Engineer: Two sequences to begin with. The target is a bacterial DNA-deoxyinosine glycosylase, possibly one domain of it: MQIHSFGPIVDENSKVLILGSIPGVKSLEKNQYYGHPRNQFWKIIYTMFDEKVEEDYEKKVRFLLTHKIALWDVVKSCYREGSLDSNIKKPEINDFGMLFSKYPNIKFIFFNGSKAEEIFKRKVDKELVRGKQLFRLPSTSPARAISFNEKLKYWMKIKEYLKE
The binder is a nanobody, numbered sequentially along the chain shown: QVQLQESGGGLVQAGGSLRLSCAASGSILGLNSLGWYRQAPGKQRELVAAINSGGSTNYANSVKGRFTISRDNAANTVYLQMNSLKPEDTAVYYCNVLAGSEGGGFSLYWGQGTQVTVSS

The predicted pose of the binder on its target:
């Protein structure tokens, strides 16, 4: 099945960019980033700021952007069976040259999971990230079997770089 | 390009009222929500109120019961009625718009801000 990722959630004030690999099946069905009810992304983001997760998607998007957090995926389109990152075939990569040129305040890139980082570092020109810092975080996917509190410990690093 | 034009700020005594307005114009796929944020000296910018296209609202706890957000969808204009103002409400108030883009993307666009000063 050929699938296409979403457009970025981003504005001129964004400092941190969070990258997944490509949306899962439930996210595509809902037309929302991290739409699977067991994906812990939104709960982690809100907990980082001592807030309760909101149900309304537009409020979630506002919450990210007002905290200077942008969101995208590495893969623009691919062929995939199911939602597993290991099943990604023939990936076409999003245009990060355009993104970083248009949004130059993005200085810190956090990969949601190792597959996103692997594809990015293999396919994206190193010159495009000169002057930026790259970090890997444990995946928020329900397939990643570590506790919420353990994931949160790693994800809290984002707040350190929002202060800079 | 989205353009935001704010008005209604100024100096007011504690207990008084002000009404802010912000008109959004320009080339956007659609206005999903409109909002007001504020920033006091030495503090981070914080949400005051937001209203989505369907009229659903969201308020900071510090302003609930005193401030009311509303929108005129035909004019792409958002209003903030601020009653029972306190010196703690002194800040630059910023309008913003959350606008959708192709493929399910979003951006926030910000106004230049209007000063609200509440004297004791």
């Amino acid at each position: 099945m050929q699938i296409h990722s979403f457009g970025p959630i981003v504005d001129e004030n964004s400092k941190v960019l969070i990258l997944g690999s490509i949306p899962g099946v439930k996210s595509l069905e809902k037309n929302q980033y991290y739409g699977h009810p067991r994906n812990q992304f939104w709960k982690i983001i809100y907990t980082m700021f001592d807030e309760k997760v909101e149900e309304d998607y537009e409020k979630k998007v506002r919450f990210l952007l007002t905290h200077k957090i942008a969101l995208w995926d590495v893969v623009k389109s691919c062929y995939r069976e199911g939602s597993l990152d290991s099943n990604i075939k023939k990936p076409e990569i999003n245009d990060f040259g355009m993104l970083f040129s248009k949004y130059p305040n993005i200085k810190f890139i956090f990969f949601n999971g190792s597959k996103a980082e692997e594809i990015f570092k293999r396919k994206v020109d190193k010159e495009l990230v000169r002057g930026k810092q790259l970090f890997r975080l444990p995946s928020t996917s329900p397939a990643r079997a570590i506790s919420f509190n353990e994931k949160l410990k790693y994800w809290m690093k984002i707040k350190e770089y929002l202060k800079e | 390009q989205v353009q935001l034009q704010e008005s209604g700020g100024g100096l007011v005594q504690a207990g008084g009222s002000l009404r802010l307005s912000c008109a959004a114009s320009g080339s956007i796929l659609g206005l999903n929500s409109l909002g007001w944020y504020r920033q006091a000296p030495g503090k981070q910018r914080e949400l005051v109120a937001a209203i989505n296209s369907g009229g659903s609202t969201n308020y900071a706890n510090s302003v609930k019961g005193r401030f009311t957000i509303s929108r005129d969808n035909a004019a792409n204009t958002v209003y903030l009625q601020m009653n029972s103002l306190k010196p703690e409400d002194t800040a630059v108030y910023y309008c913003n718009v959350l606008a959708g883009s192709e493929g399910g993307g979003f951006s926030l666009y910000w106004g230049q801000g209007t000063q609200v000063t509440v004297s004791s």
Where does the nanobody sit?

Analyst: On the target's helical stretch from Tyr57 to Thr66 and the loops beside it, chiefly Ser5 to Asn13. The site mixes charge (Glu58, Lys59, Arg62, Asp11) with greasy surface (Ile9, Val61, Leu65). The binder's CDR3 does most of the work, with help from CDR1 and CDR2. Structures and binding changes alike are computed, not measured, so whether any design really binds is unknown.

Engineer: The first candidate is L98F + G105R, both in CDR3. What do the old residues do?

Analyst: The binder's Leu98 lies against the target's Glu58, Val61 and Arg62, while Gly105 only grazes Gly7 and Pro8. The candidate is a much poorer predicted binder, so the starting design remains the running best. The model finds no reliable placement for it, so there are no new contacts to read. Added bulk at both positions may be the problem.

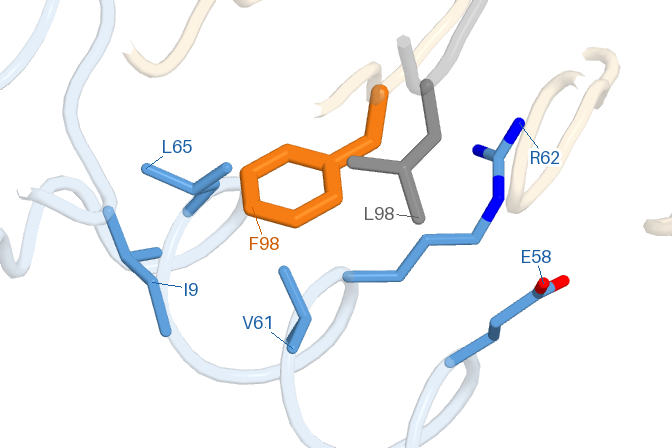
L98F laid onto the earlier design's pose, with the old side chain gray, the new one orange and the target's Ile9, Glu58, Val61, Arg62 and Leu65 blue. The close-ups each come from a single predicted structure, whose polar contacts are dashed; a bond that most other predictions lack is treated as absent in the text.

Engineer: Next, S33N in CDR1 + N52T in CDR2.

Analyst: Ser33 hydrogen-bonds to the target's Arg62 through both backbone and side chain. Asn52 has slight contact with Asp56 and Glu58. The pair is predicted to diminish binding greatly, and the running best stands. Again the pose is unreliable. Asparagine's larger side chain may not fit where serine did, but the pairing leaves that open.

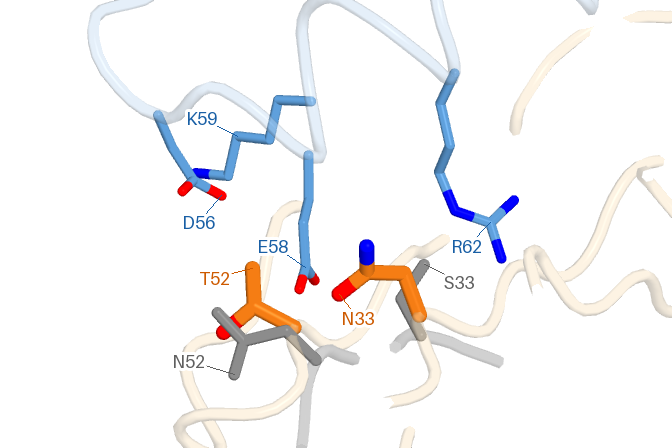
S33N and N52T laid onto the earlier design's pose, near the target's Asp56, Glu58, Lys59 and Arg62.

Engineer: Then N32T in CDR1 + F106Y in CDR3.

Analyst: Asn32 hydrogen-bonds to the target's Glu58 and rests on it. Phe106 forms backbone-to-backbone hydrogen bonds with Pro8 and Val10, and its ring covers Ile9, Tyr57 and Val61. This candidate is a better predicted binder and becomes the running best. Thr32 keeps the contact with Glu58 but not the hydrogen bond, and Tyr106 repeats every contact of Phe106. The listed contacts therefore don't explain the gain.

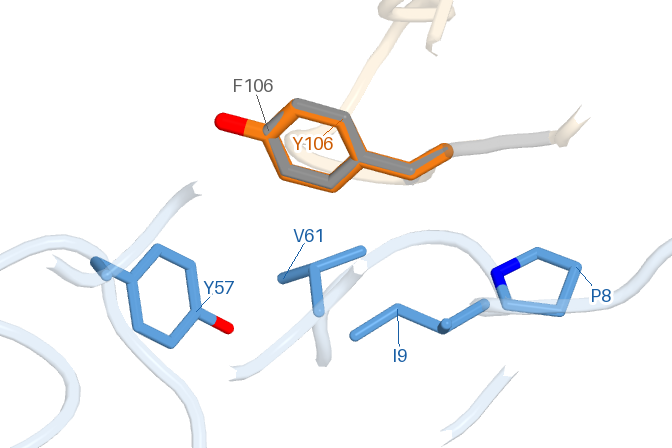
F106Y beside the target's Pro8, Ile9, Tyr57 and Val61.

Engineer: With Tyr106 in place, what about S56F in CDR2 + Y106F?

Analyst: Ser56 has only a light touch on the target's Lys59, and Tyr106 holds the contacts just described. The result is a poorer predicted binder, and the running best is kept. Phe56 now covers Lys59 and Phe106 keeps its predecessor's contacts, but nearby Asn52 loses a hydrogen bond to Asp56, and Ser53 loses its backbone and side-chain hydrogen bonds to Glu58. The bulky Phe56 may have disturbed its neighbours in CDR2.

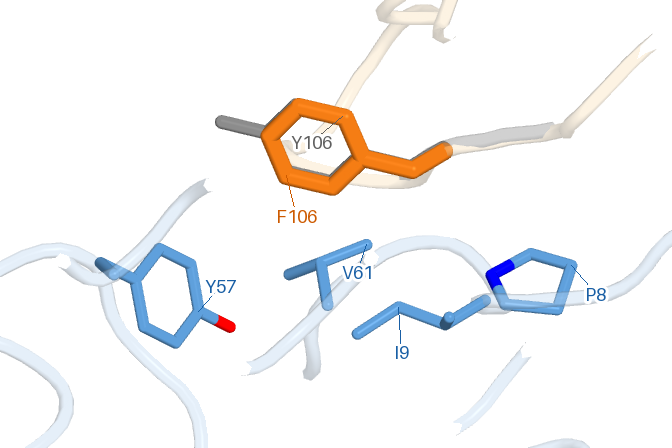
Y106F beside the target's Pro8, Ile9, Tyr57 and Val61.

Engineer: Now E102P + Y106L, both in CDR3.

Analyst: Glu102 brushes the target's Gly7; Tyr106 is the aromatic anchor over Ile9, Tyr57 and Val61. Binding is predicted to diminish, so nothing is carried forward. Leu106 retains the backbone hydrogen bonds but rests only on Val61, and Pro102 has no lasting contact. Gly103 loses its backbone hydrogen bond with Gly7, while Tyr37 gains one to Thr66. Losing the aromatic ring is a likely cost.

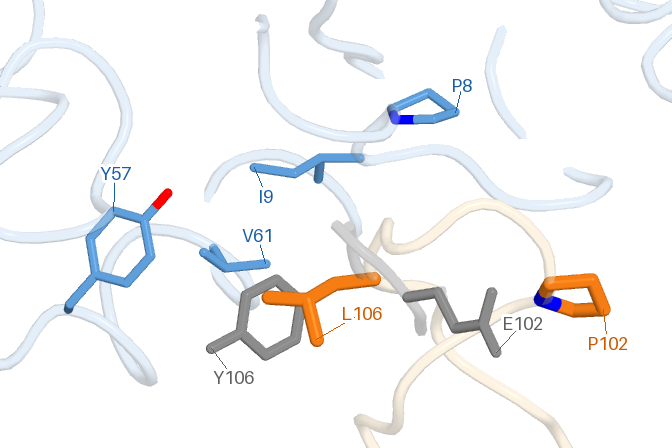
Y106L and E102P, with the target's Pro8, Ile9, Tyr57 and Val61.

Engineer: Another CDR3 pair: G103D + L108M.

Analyst: Gly103 shares a backbone-to-backbone hydrogen bond with the target's Gly7, and Leu108 lies against Asp11 and Leu65. The candidate is a better predicted binder and is the new running best. Asp103 keeps the backbone bond, and Met108 now reaches Arg62 as well. Framework residues join in: Tyr37 hydrogen-bonds to Arg62 and Thr66, and Leu47 touches Arg62. Methionine's flexible side chain may suit this mixed patch, though Asp103 could share the credit.

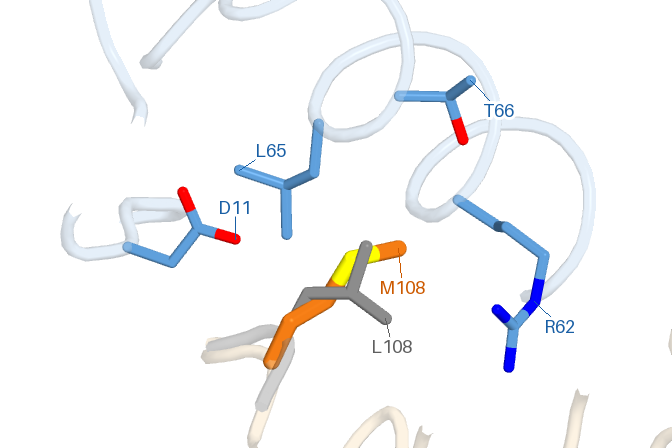
L108M beside the target's Asp11, Arg62, Leu65 and Thr66.

Engineer: How does L98S + S107R fare?

Analyst: Leu98 covers the target's Glu58, Val61 and Arg62, and Ser107's side chain hydrogen-bonds to the backbone of Val10. Together the substitutions make a much poorer predicted binder, and the running best is unchanged. No dependable pose emerges. Serine is too small and polar to replace leucine's greasy contact with Val61, which may contribute.

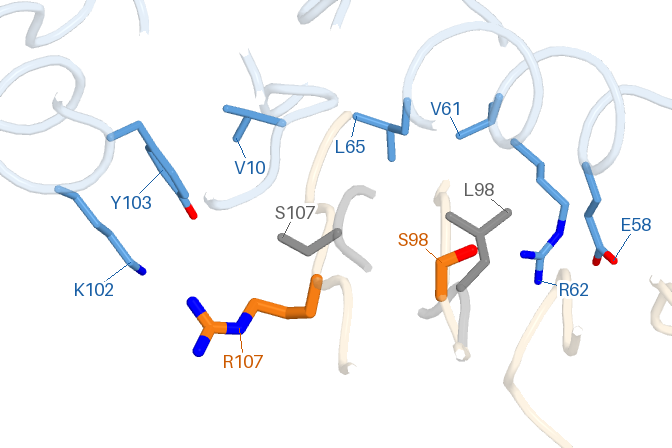
L98S and S107R laid onto the earlier design's pose, near the target's Val10, Glu58, Val61, Arg62, Leu65, Lys102 and Tyr103.

Engineer: N96E + D103A puts an acid near Arg62 and removes one near Gly7. What follows?

Analyst: Asn96 hydrogen-bonds to the target's Arg62, and Asp103 holds Gly7 through its backbone. The prediction is a large loss of binding, so both substitutions are dropped. Glu96 does form a salt bridge with Arg62, and Ala103 keeps the backbone bond while touching Phe6. But Ser33 loses its backbone hydrogen bond to Arg62, Tyr37 its bond to Thr66, and Leu47 its contact with Arg62. The new charge pair apparently doesn't repay those losses.

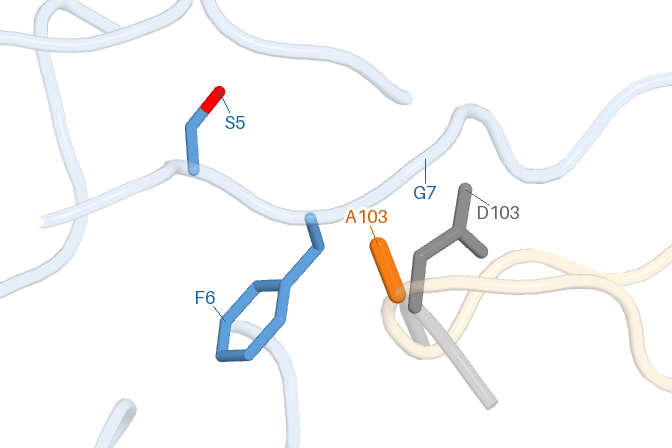
D103A beside the target's Ser5, Phe6 and Gly7.

Engineer: L31I in CDR1 + Y106N?

Analyst: Leu31 has no lasting contact with the target, whereas Tyr106 spans Ile9, Tyr57 and Val61. It is a much poorer predicted binder, leaving the running best as it was. The modelled pose can't be trusted, so contacts offer no explanation. Asparagine is smaller, polar and not aromatic, a plausible mismatch for this greasy spot.

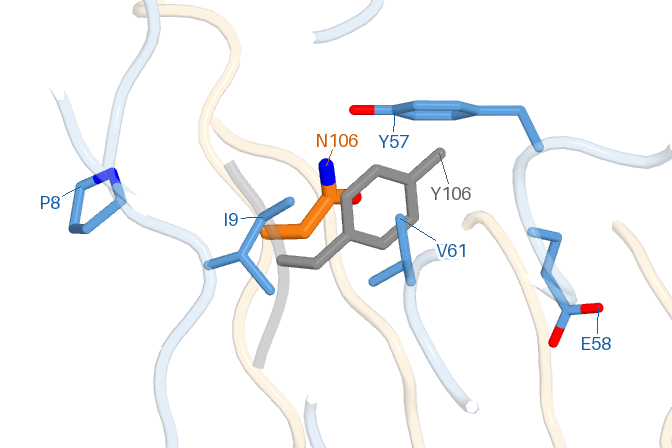
Y106N, with the target's Pro8, Ile9, Tyr57, Glu58 and Val61.

Engineer: Y106F returns, this time with L34M in CDR1.

Analyst: Leu34 makes slight contact with the target's Arg62; Tyr106 plays its usual part. This candidate, too, is predicted to diminish binding, and is set aside. Met34 and Phe106 reproduce the old contacts, and the one listed loss is Leu47's contact with Arg62. Tyrosine's hydroxyl may matter at 106, although no listed contact shows how.

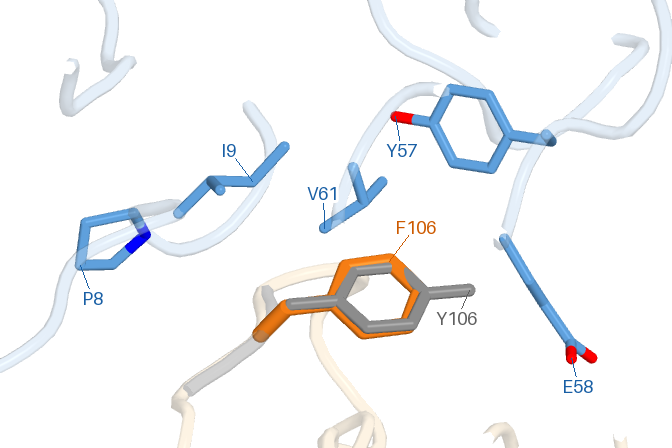
Y106F beside the target's Pro8, Ile9, Tyr57, Glu58 and Val61.

Engineer: S33D + S107V: could an acid at 33 exploit Arg62?

Analyst: Ser33 already hydrogen-bonds to Arg62 through backbone and side chain, and Ser107's side chain bonds to the backbone of Val10. The pair is a poorer predicted binder; the running best holds. Asp33 gains a salt bridge with Arg62 but sits close to Glu58, also negative. Val107 only skims Val10 and Tyr103. Tyr106 gains a hydrogen bond to Glu58 and Met108 a backbone one with Val10, while Leu47 and Ala50 leave Arg62 and Asn52 loses Asp56. Repulsion from Glu58 may offset the salt bridge.

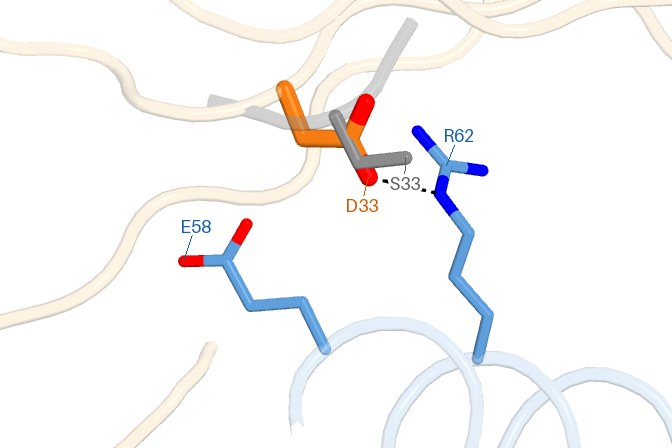
S33D beside the target's Glu58 and Arg62.

Engineer: And N58R in CDR2 + L98K in CDR3?

Analyst: Asn58 has no lasting contact here, while Leu98 rests on the target's Glu58, Val61 and Arg62. Predicted binding falls sharply, and neither substitution is kept. There is no trustworthy pose. Lys98 would bring positive charge towards Arg62, a likely handicap.

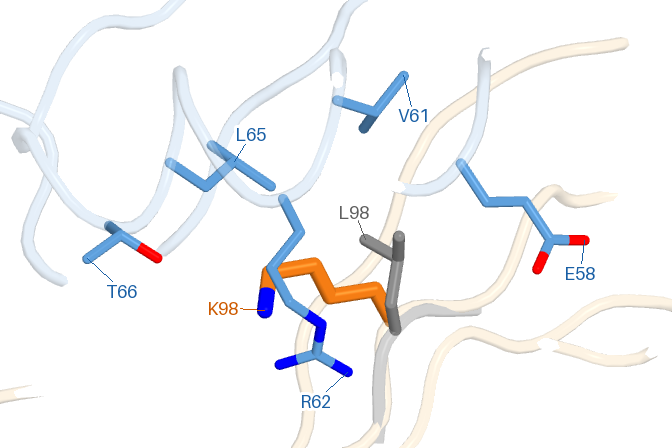
L98K laid onto the earlier design's pose, near the target's Glu58, Val61, Arg62, Leu65 and Thr66.

Engineer: G35S in CDR1 + Y106A?

Analyst: Gly35 just meets the target's Arg62; Tyr106 supplies the broad contact with Ile9, Tyr57 and Val61. The candidate is a much poorer predicted binder, so the running best stays. Its pose is unreliable as well. Alanine is probably too small to fill tyrosine's place.

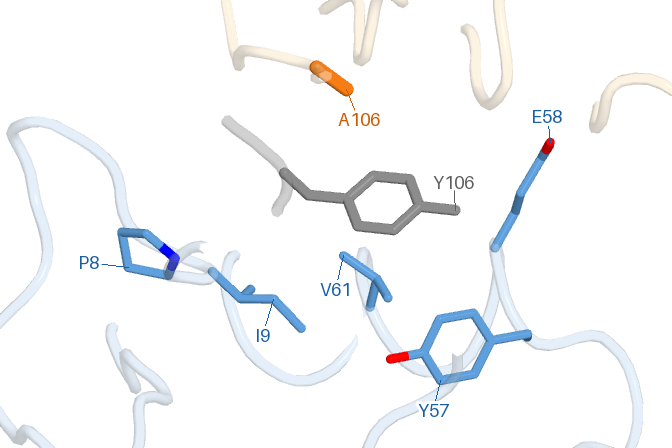
Y106A laid onto the earlier design's pose, near the target's Pro8, Ile9, Tyr57, Glu58 and Val61.

Engineer: N52T comes back, now joined by S107L.

Analyst: Asn52 now hydrogen-bonds to the target's Asp56 and lies against Glu58, and Ser107's side chain bonds to the backbone of Val10. The pair is predicted to boost binding, and it becomes the running best. Both hydrogen bonds go, yet Thr52 covers Glu58 and Lys59, and Leu107 lightly meets Val10 and Tyr103. Asn58 gains a hydrogen bond to Glu54 and contact with Lys59, while Leu98 leaves Arg62. The added CDR2 contacts may outweigh the lost bonds.

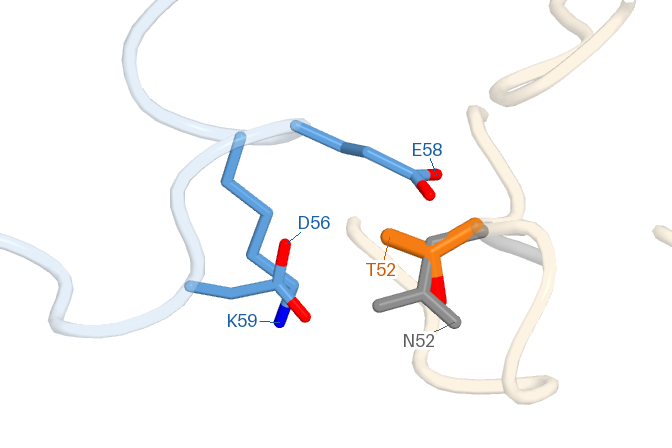
N52T beside the target's Asp56, Glu58 and Lys59.

Engineer: Two tyrosines next: N58Y + G104Y.

Analyst: Asn58 holds the target's Glu54 and Lys59, as just described, and Gly104 skims Phe6, Gly7, Asn31 and Tyr33. The outcome is a much poorer predicted binder, and the running best is retained. Tyr58 loses both contacts, and Tyr104 merely grazes Gly7 and Pro8. Tyrosine's bulk seems a poor fit in at least one of these places.

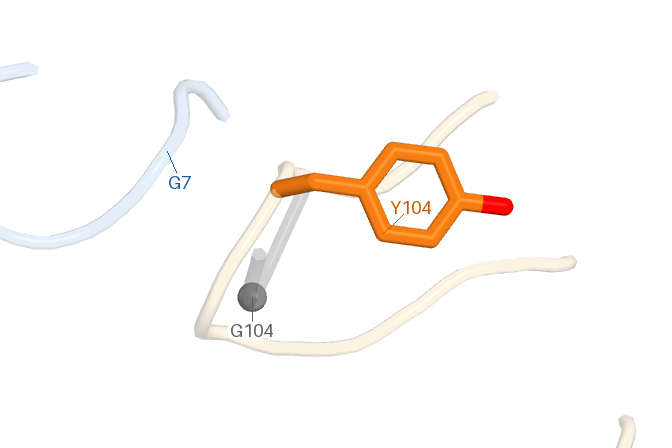
G104Y near the target's Gly7, with the old binder laid onto the new pose.

Engineer: E102F + Y106V?

Analyst: Glu102 has a faint contact with the target's Asn31, and Tyr106 remains the anchor. Binding is predicted to diminish greatly, so the running best carries on. Val106 keeps the backbone bonds and touches Ile9 and Val61 but loses Tyr57; Phe102 finds no lasting contact. Leu98 regains Arg62, evidently not enough. The smaller, non-aromatic valine probably covers too little.

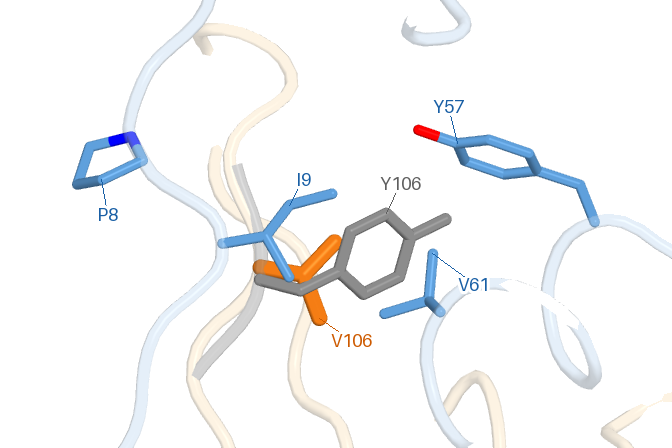
Y106V beside the target's Pro8, Ile9, Tyr57 and Val61.

Engineer: And Y106P + L107G?

Analyst: Tyr106 makes its familiar contacts, and Leu107 lightly touches the target's Val10 and Tyr103. This is a much poorer predicted binder, and the running best is untouched. The model gives no firm placement. Losing the aromatic ring is again a plausible cause, though Gly107 may contribute.

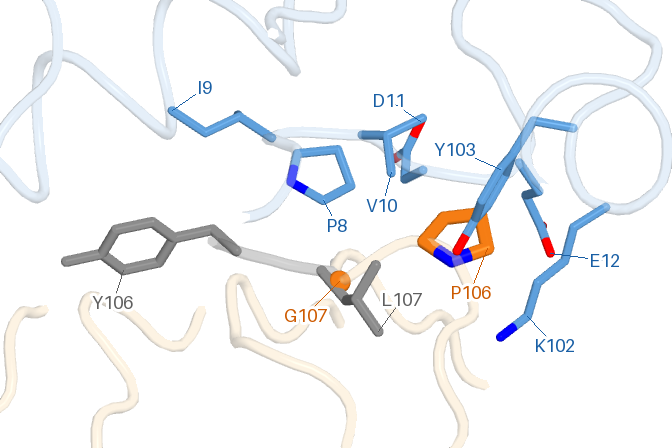
Y106P and L107G laid onto the earlier design's pose, near the target's Pro8, Ile9, Val10, Asp11, Glu12, Lys102 and Tyr103.

Engineer: Which design finishes as the overall best?

Analyst: The one carrying N32T, F106Y, G103D, L108M, N52T and S107L, a far better predicted binder than the starting design: QVQLQESGGGLVQAGGSLRLSCAASGSILGLTSLGWYRQAPGKQRELVAAITSGGSTNYANSVKGRFTISRDNAANTVYLQMNSLKPEDTAVYYCNVLAGSEDGGYLMYWGQGTQVTVSS

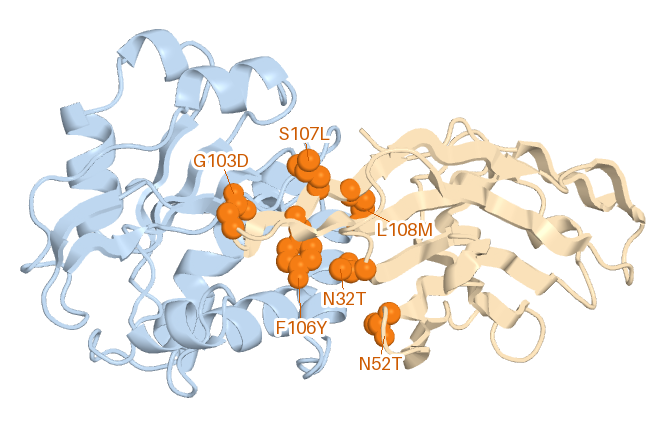
The whole final complex, target pale blue and binder pale orange, with the side chains that differ from the start as orange spheres.

Engineer: So what does this target want from a binder?

Analyst: The predictions favor a tyrosine at 106, over Ile9, Tyr57 and Val61. Every replacement there fares worse, including phenylalanine twice, though always with a partner substitution. Backbone hydrogen bonds to Pro8 and Val10 are not enough alone: leucine and valine keep them and still lose.

At 98 they favor leucine against Val61; phenylalanine, serine and lysine all accompany large losses. At 108, a flexible, greasy methionine suits the patch of Asp11, Arg62 and Leu65. Around Arg62, small or neutral polar residues, Ser33 and Asn96, look preferable to acids, since both salt bridges come with poorer predicted binding.

In CDR2, Thr52 and Asn58 appear to work together over Glu58, Lys59 and Glu54, and bulk at 56 or 58 is best avoided. Position 107 seems to tolerate leucine in place of a hydrogen-bonding serine, but arginine, valine and glycine all sit in losing pairs. Because substitutions always come in pairs, these are leanings, and testing each one alone would sharpen them.